Student: The target is an EfeO-type cupredoxin-like domain-containing protein from Rhodospirillales.

Target sequence: MRRLFLGGLAATLLLAFAPPSRGAEAPTVTVAIDNFTFEPAVLHVAPGTTVVWVNHDDIPHSVVLGAIGVHSRTLDTDGRFEHRFDKAGTFGYICGLHPHMKGQVVVEP

Starting minibinder: DEEREFFIEKVAVMVLTEQYKKEKDKISRKKFRKIVKAMLRFVEENREEFVSEKGLTKEELKKIFRIVFFEIMKEILAA

The two are predicted to dock like this:
Amino acid sequence: MRRLFLGGLAATLLLAFAPPSRGAEAPTVTVAIDNFTFEPAVLHVAPGTTVVWVNHDDIPHSVVLGAIGVHSRTLDTDGRFEHRFDKAGTFGYICGLHPHMKGQVVVEP
Amino acid sequence: DEEREFFIEKVAVMVLTEQYKKEKDKISRKKFRKIVKAMLRFVEENREEFVSEKGLTKEELKKIFRIVFFEIMKEILAA
Repeated sequence: MRRLFLGGLAATLLLAFAPPSRGAEAPTVTVAIDNFTFEPAVLHVAPGTTVVWVNHDDIPHSVVLGAIGVHSRTLDTDGRFEHRFDKAGTFGYICGLHPHMKGQVVVEP
Repeated sequence: DEEREFFIEKVAVMVLTEQYKKEKDKISRKKFRKIVKAMLRFVEENREEFVSEKGLTKEELKKIFRIVFFEIMKEILAA
């Protein structure tokens, strides 16, 4: 039987029931995946920021933050991937499906 | 085998990427997105079979996925 990580989905559903308070939540910043490019290619955020990747392309993409061992699933059109950055540092990433696509999250106090 | 599973998905997306470049001006974006969804579903439904066929090379998988792409495209364009 093929399952899309039902255990993980249950944990995700619990988080989905915690509605964000407008303007009171930790910052959330979006990186667009469009035309085989991460926009912006270099993103500067504060520690505690959640970065959301959204695929606007007709071709699937993914996000691989190699230095911290974080790999998204394949993101079809409108697919999303989130990661919270708690530590300062520079975090390079690629699309695992198109490795020439590169981006960077710079986390600064 | 997570490496084999990722490899299978990557080859399928390589085929989708090459067909996108060839077909994007001939097929509406809406229909192409349907083809992508159907291809990804095909890969997921047959994942165990592809993983167990460890002798399949990248080029052999590309040939298989090109055939599958064409069959899916025929069905969607005929709908």

All structures and binding effects here are computed and would need confirming by experiment.

Should binder mutations Phe32→Trp and Ala38→Gly go into affinity maturation?

Tutor: Yes; they are predicted to boost binding, and this mutant becomes the baseline. In helix 2, Phe32 rests against target Ile59, whereas Trp32 meets target Asp58 and hydrogen-bonds to its backbone. Binder Lys10 and Leu16 gain contacts, and Arg33 switches its salt bridge from target Asp58 to Asp78. Tryptophan's ring NH plausibly helps, though Gly38, off the interface, could contribute.

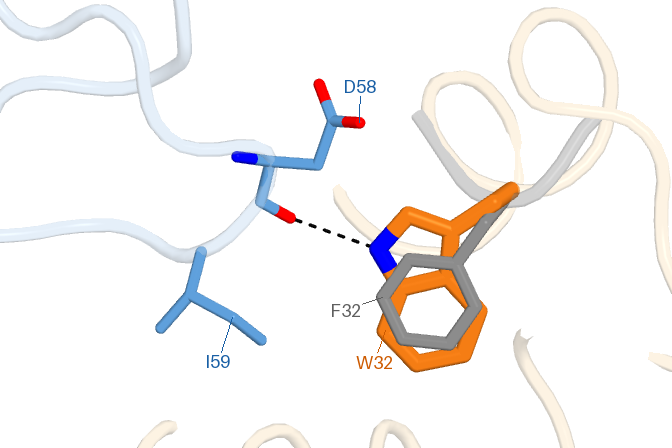
Phe32→Trp beside target Asp58 and Ile59, with the old side chain gray, the new orange and target residues blue. Throughout, dashed lines are the polar contacts of just the one model drawn; the text follows the consensus of the predictions, so the two can differ.

Student: True or false: Val13→Ile with Leu40→Met would favor binding over the baseline.

Tutor: False; predicted binding is far worse. Ile13 in helix 1 keeps valine's contacts with target Pro60 and Leu97, but Met40 in helix 2 loses leucine's hold on target Pro60 and Asp76. Binder Lys10, Leu16 and Arg29 also lose packing, suggesting that shape matters here beyond hydrophobicity.

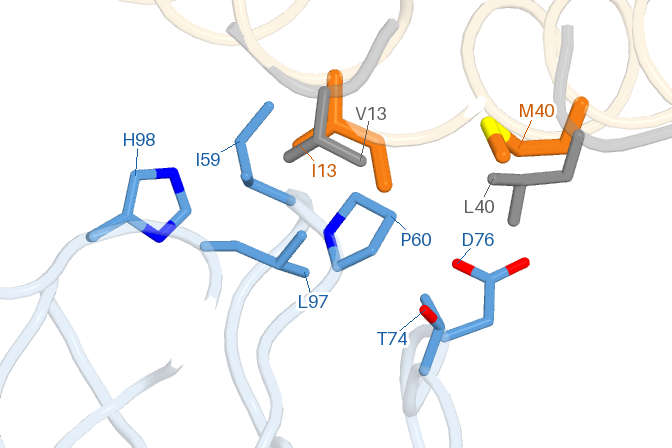
Val13→Ile and Leu40→Met near target Pro60, Asp76 and Leu97.

Student: Is binding better after Lys10→His and Tyr20→Leu, or not?

Tutor: No, it is modelled as much worse. In helix 1, Lys10 lies against target Leu97 and Pro99, while histidine only grazes Gly96 and Leu97. Leu20 keeps target Ile59 but trades Asp58 for Phe36. Lysine's long, flexible chain may suit that loop better.

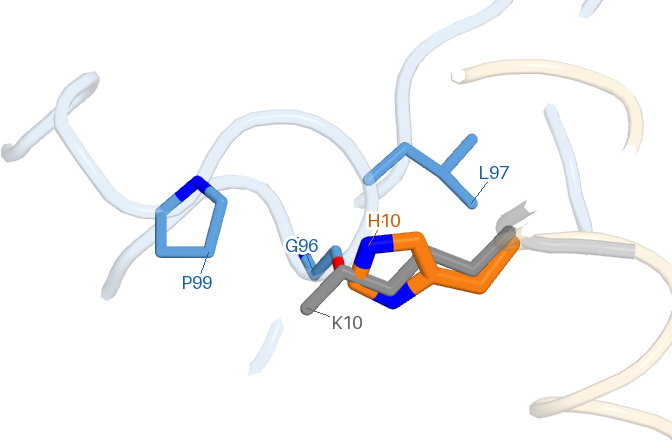
Lys10→His near target Gly96, Leu97 and Pro99.

Student: Should Lys21→Phe and Lys58→Asp be carried forward?

Tutor: Yes; computed binding improves, so both join the baseline. Lys21 in helix 1 has no lasting target contact, but phenylalanine reaches target Phe36. That aromatic pairing is the likely gain, although the mutations aren't separated. Binder position 58, in helix 3, stays off the interface.

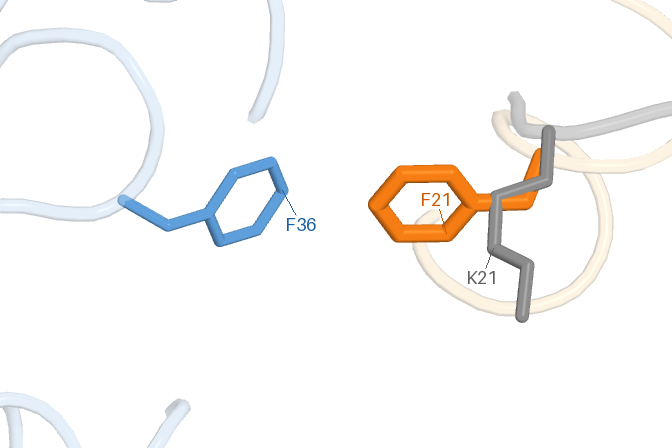
Lys21→Phe beside target Phe36.

Student: True or false: Glu60→Gln with Ile76→Val would favor binding.

Tutor: False; predicted binding is about the same, and the baseline stays. Neither helix 3 position engages the target before or after, which may explain the tolerance.

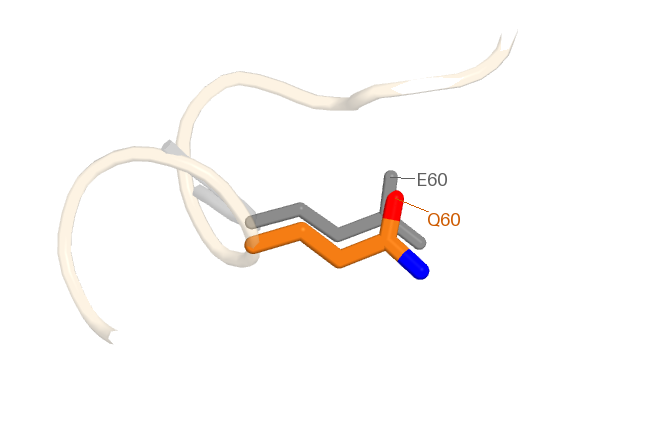
Glu60→Gln, with no target residue close enough to draw.

Student: Is binding better after Val13→Tyr and Arg33→Lys?

Tutor: No, it is predicted to be far worse, with no reliable placement on the target. Tyrosine may crowd target Pro60 and Leu97, where valine fits. In this baseline, Arg33 in helix 2 salt-bridges target Asp58 and hydrogen-bonds to Thr77, a combination lysine may struggle to reproduce.

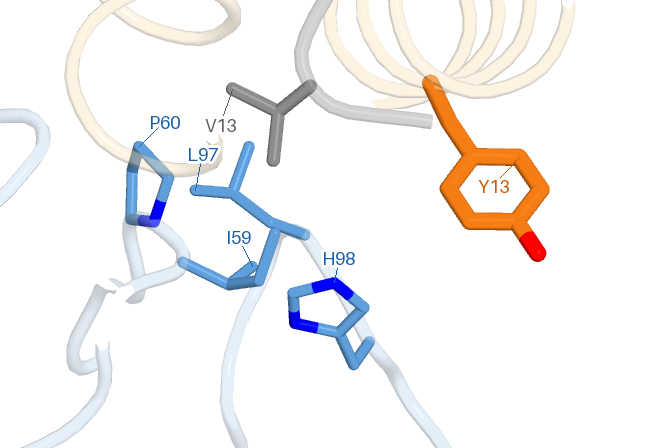
Val13→Tyr overlaid on the earlier pose, near target Pro60 and Leu97.

Student: Should Met14→Leu and Arg29→Glu go into affinity maturation?

Tutor: No; they are expected to undermine binding severely, and no dependable complex emerges. Met14 in helix 1 has no steady target partner, but Arg29 in helix 2 pairs with target Asp58. Glutamate would probably turn that attraction into repulsion.

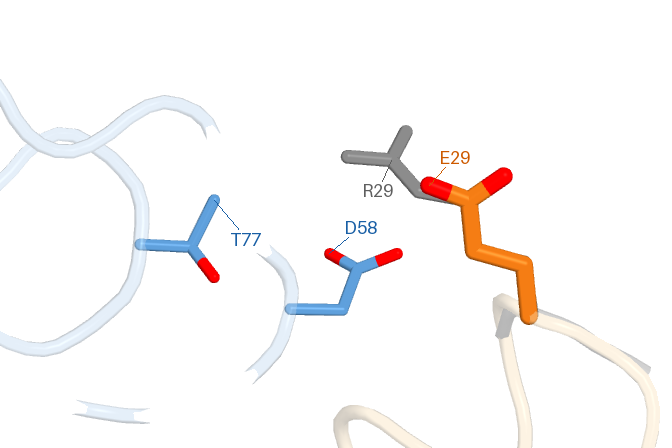
Arg29→Glu overlaid on the earlier pose, near target Asp58 and Thr77.

Student: True or false: Val11→Asn with Met73→Lys would favor binding.

Tutor: False; modelled binding falls sharply, and the binder's placement is uncertain. Neither original residue holds the target, so contacts don't explain this. Polar replacements in helices 1 and 3 might disturb the binder's own fold.

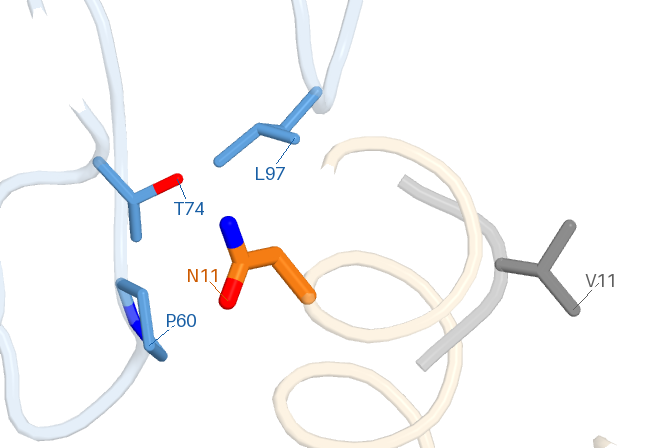
Val11→Asn on the earlier pose, with target Pro60, Thr74 and Leu97.

Student: Is binding better after Phe6→His and Ser52→Arg, or not?

Tutor: No, the prediction is much worse and gives no trustworthy arrangement. Phe6 in helix 1 lies against target Gly96, whose exposed backbone may suit a flat, nonpolar ring better than histidine. Ser52 in helix 2 lacks a stable target contact, but its mutation could also matter.

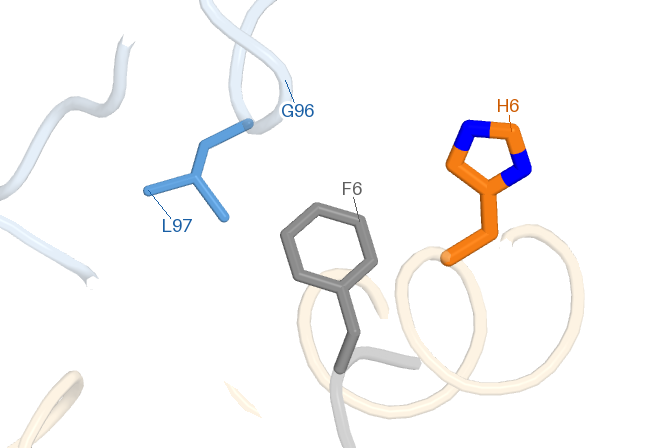
Phe6→His on the earlier pose, near target Gly96 and Leu97.

Student: Should Phe6→Val and Arg29→Gln be kept?

Tutor: No; computed binding drops steeply, leaving the new contacts unknown. Valine may be too short to reach target Gly96, and neutral glutamine cannot preserve the salt bridge to target Asp58. Either loss could be responsible.

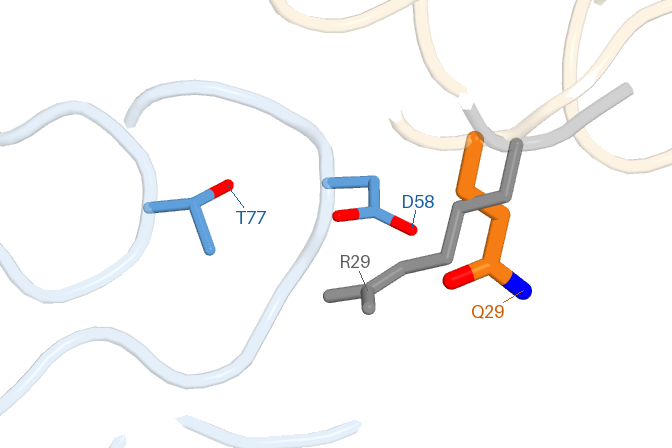
Arg29→Gln on the earlier pose, near target Asp58 and Thr77.

Student: True or false: Phe6→Tyr with Leu16→Tyr would favor binding.

Tutor: False; the pair is predicted to disfavor it strongly, with no convincing docked structure. Leu16 in helix 1 sits against target Pro60, where a bulky ring may not fit. Tyr6 might also bring an unpartnered hydroxyl near target Gly96.

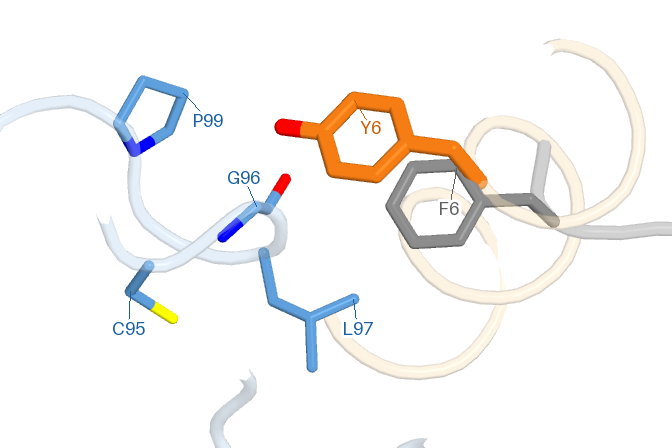
Phe6→Tyr on the earlier pose, near target Gly96 and Leu97.

Student: Is binding better after Lys10→Asn and Arg33→Lys?

Tutor: No, it is modelled as far weaker. Asn10 still touches target Leu97. Lys33 stays against target Thr77 but loses that hydrogen bond and the Asp58 salt bridge, suggesting that arginine's branched, charged tip matters. Binder Phe6 and Leu40 also leave target Gly96 and Pro60, and a new salt bridge from binder Glu9 to target Arg73 doesn't compensate.

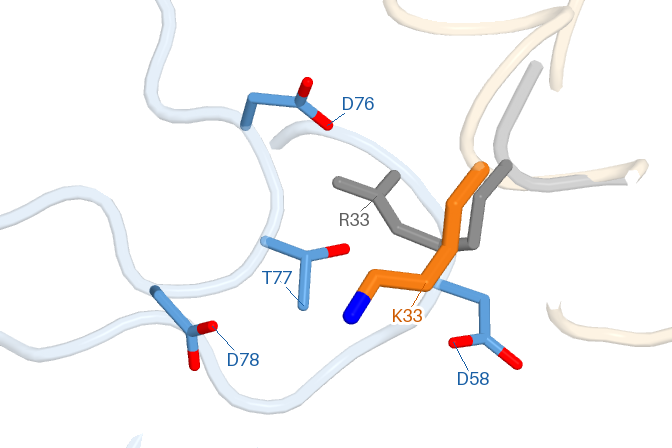
Arg33→Lys near target Asp58, Asp76, Thr77 and Asp78.

Student: Should Lys10→Phe and Leu16→Gln go into affinity maturation?

Tutor: No; expected binding is much poorer, and the complex is unresolved. Glutamine would put a polar amide where leucine covers target Pro60, while a rigid ring may not follow lysine's path along target Leu97.

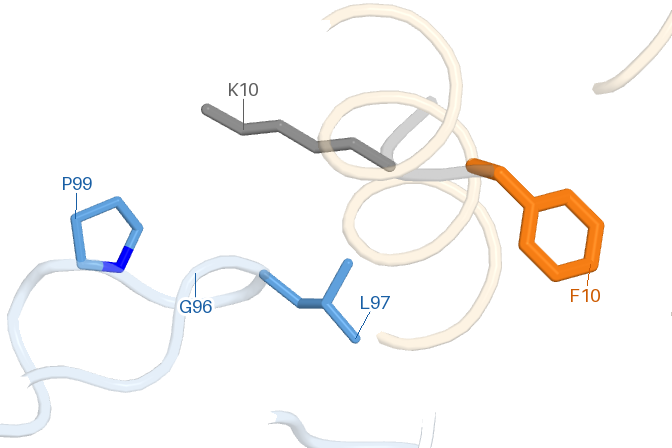
Lys10→Phe on the earlier pose, near target Gly96, Leu97 and Pro99.

Student: True or false: Phe21→Ile with Val36→Pro would favor binding.

Tutor: False; a large loss is predicted, without a credible binding position. Binder Val36 touches target Pro60 from helix 2, which proline could kink. Isoleucine also removes the ring that meets target Phe36.

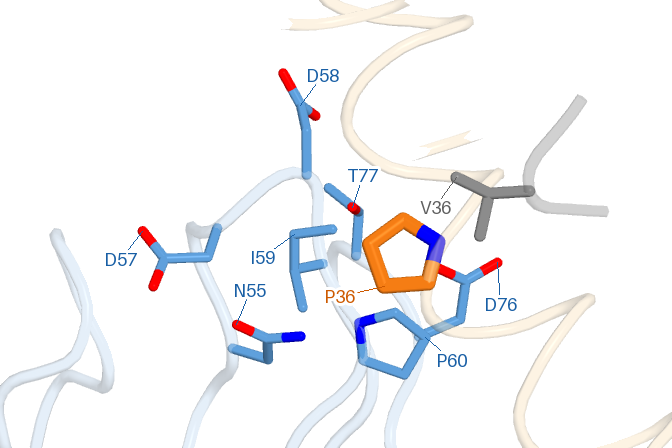
Val36→Pro on the earlier pose, near target Ile59, Pro60 and Asp76.

Student: Is binding better after Asp25→Lys and Trp32→Phe, or not?

Tutor: No, computed binding is far worse, and the mutant cannot be placed reliably. Trp32 now rests on target Ile59 and hydrogen-bonds to the Asp58 backbone, a bond phenylalanine's ring cannot make. Asp25 in helix 1 has no regular target contact, but its charge reversal may share the blame.

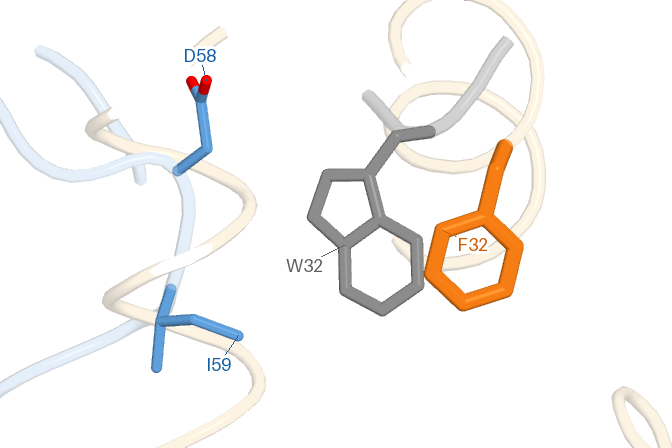
Trp32→Phe on the earlier pose, beside target Asp58 and Ile59.

Student: Should Leu16→Ala and Leu40→Phe be carried forward?

Tutor: No; they greatly weaken predicted binding. Ala16 loses target Pro60 and only brushes Ile59, while Phe40 keeps target Pro60 but loses Asp76. Binder Arg29 gains a hydrogen bond to the backbone of target His56, apparently too little to offset the lost packing.

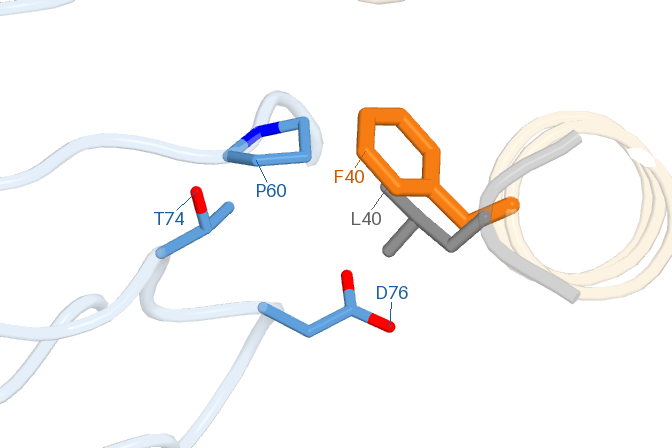
Leu40→Phe near target Pro60, Thr74 and Asp76.

Student: Which design comes out best?

Tutor: The baseline carrying Lys21→Phe, Phe32→Trp, Ala38→Gly and Lys58→Asp. It is predicted to bind better than the start, with a confidently modelled interface.

Final sequence: DEEREFFIEKVAVMVLTEQYFKEKDKISRKKWRKIVKGMLRFVEENREEFVSEKGLTDEELKKIFRIVFFEIMKEILAA

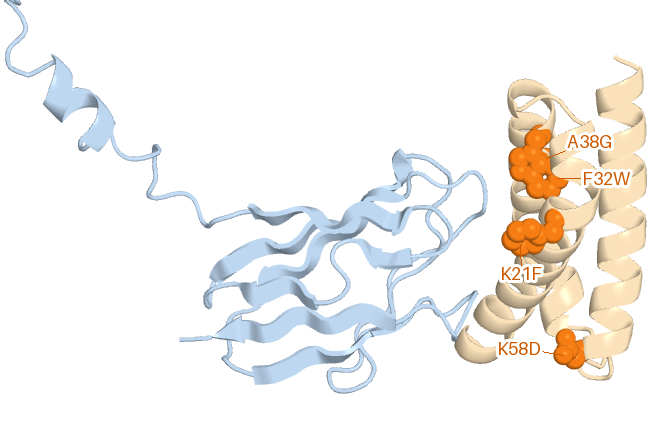
The final complex, with the target pale blue, the binder pale orange and mutated side chains as orange spheres.

Student: What does this target want from a binder?

Tutor: The predictions favor two helices laid against its loops, though paired mutations make each position's preference an inference. On helix 1, they favor Phe6 against target Gly96, a long Lys10 along Leu97, and moderately sized aliphatic Val13 and Leu16 on Pro60. Aromatic Tyr20 and Phe21 cover target Ile59 and Phe36, while Glu9 and Thr17, never varied, hydrogen-bond to target Thr74 and His98.

On helix 2, they favor Val36 and Leu40 around target Pro60, Trp32 donating to the Asp58 backbone, and positive charge facing the acids: Arg29 and Arg33 for target Asp58, and the unvaried Lys37 for target Asp76. They argue against replacing those arginines or Phe6, reshaping the side chains around target Pro60, putting proline inside a contact helix, or making hydrophobic residues polar where they may support the binder's fold.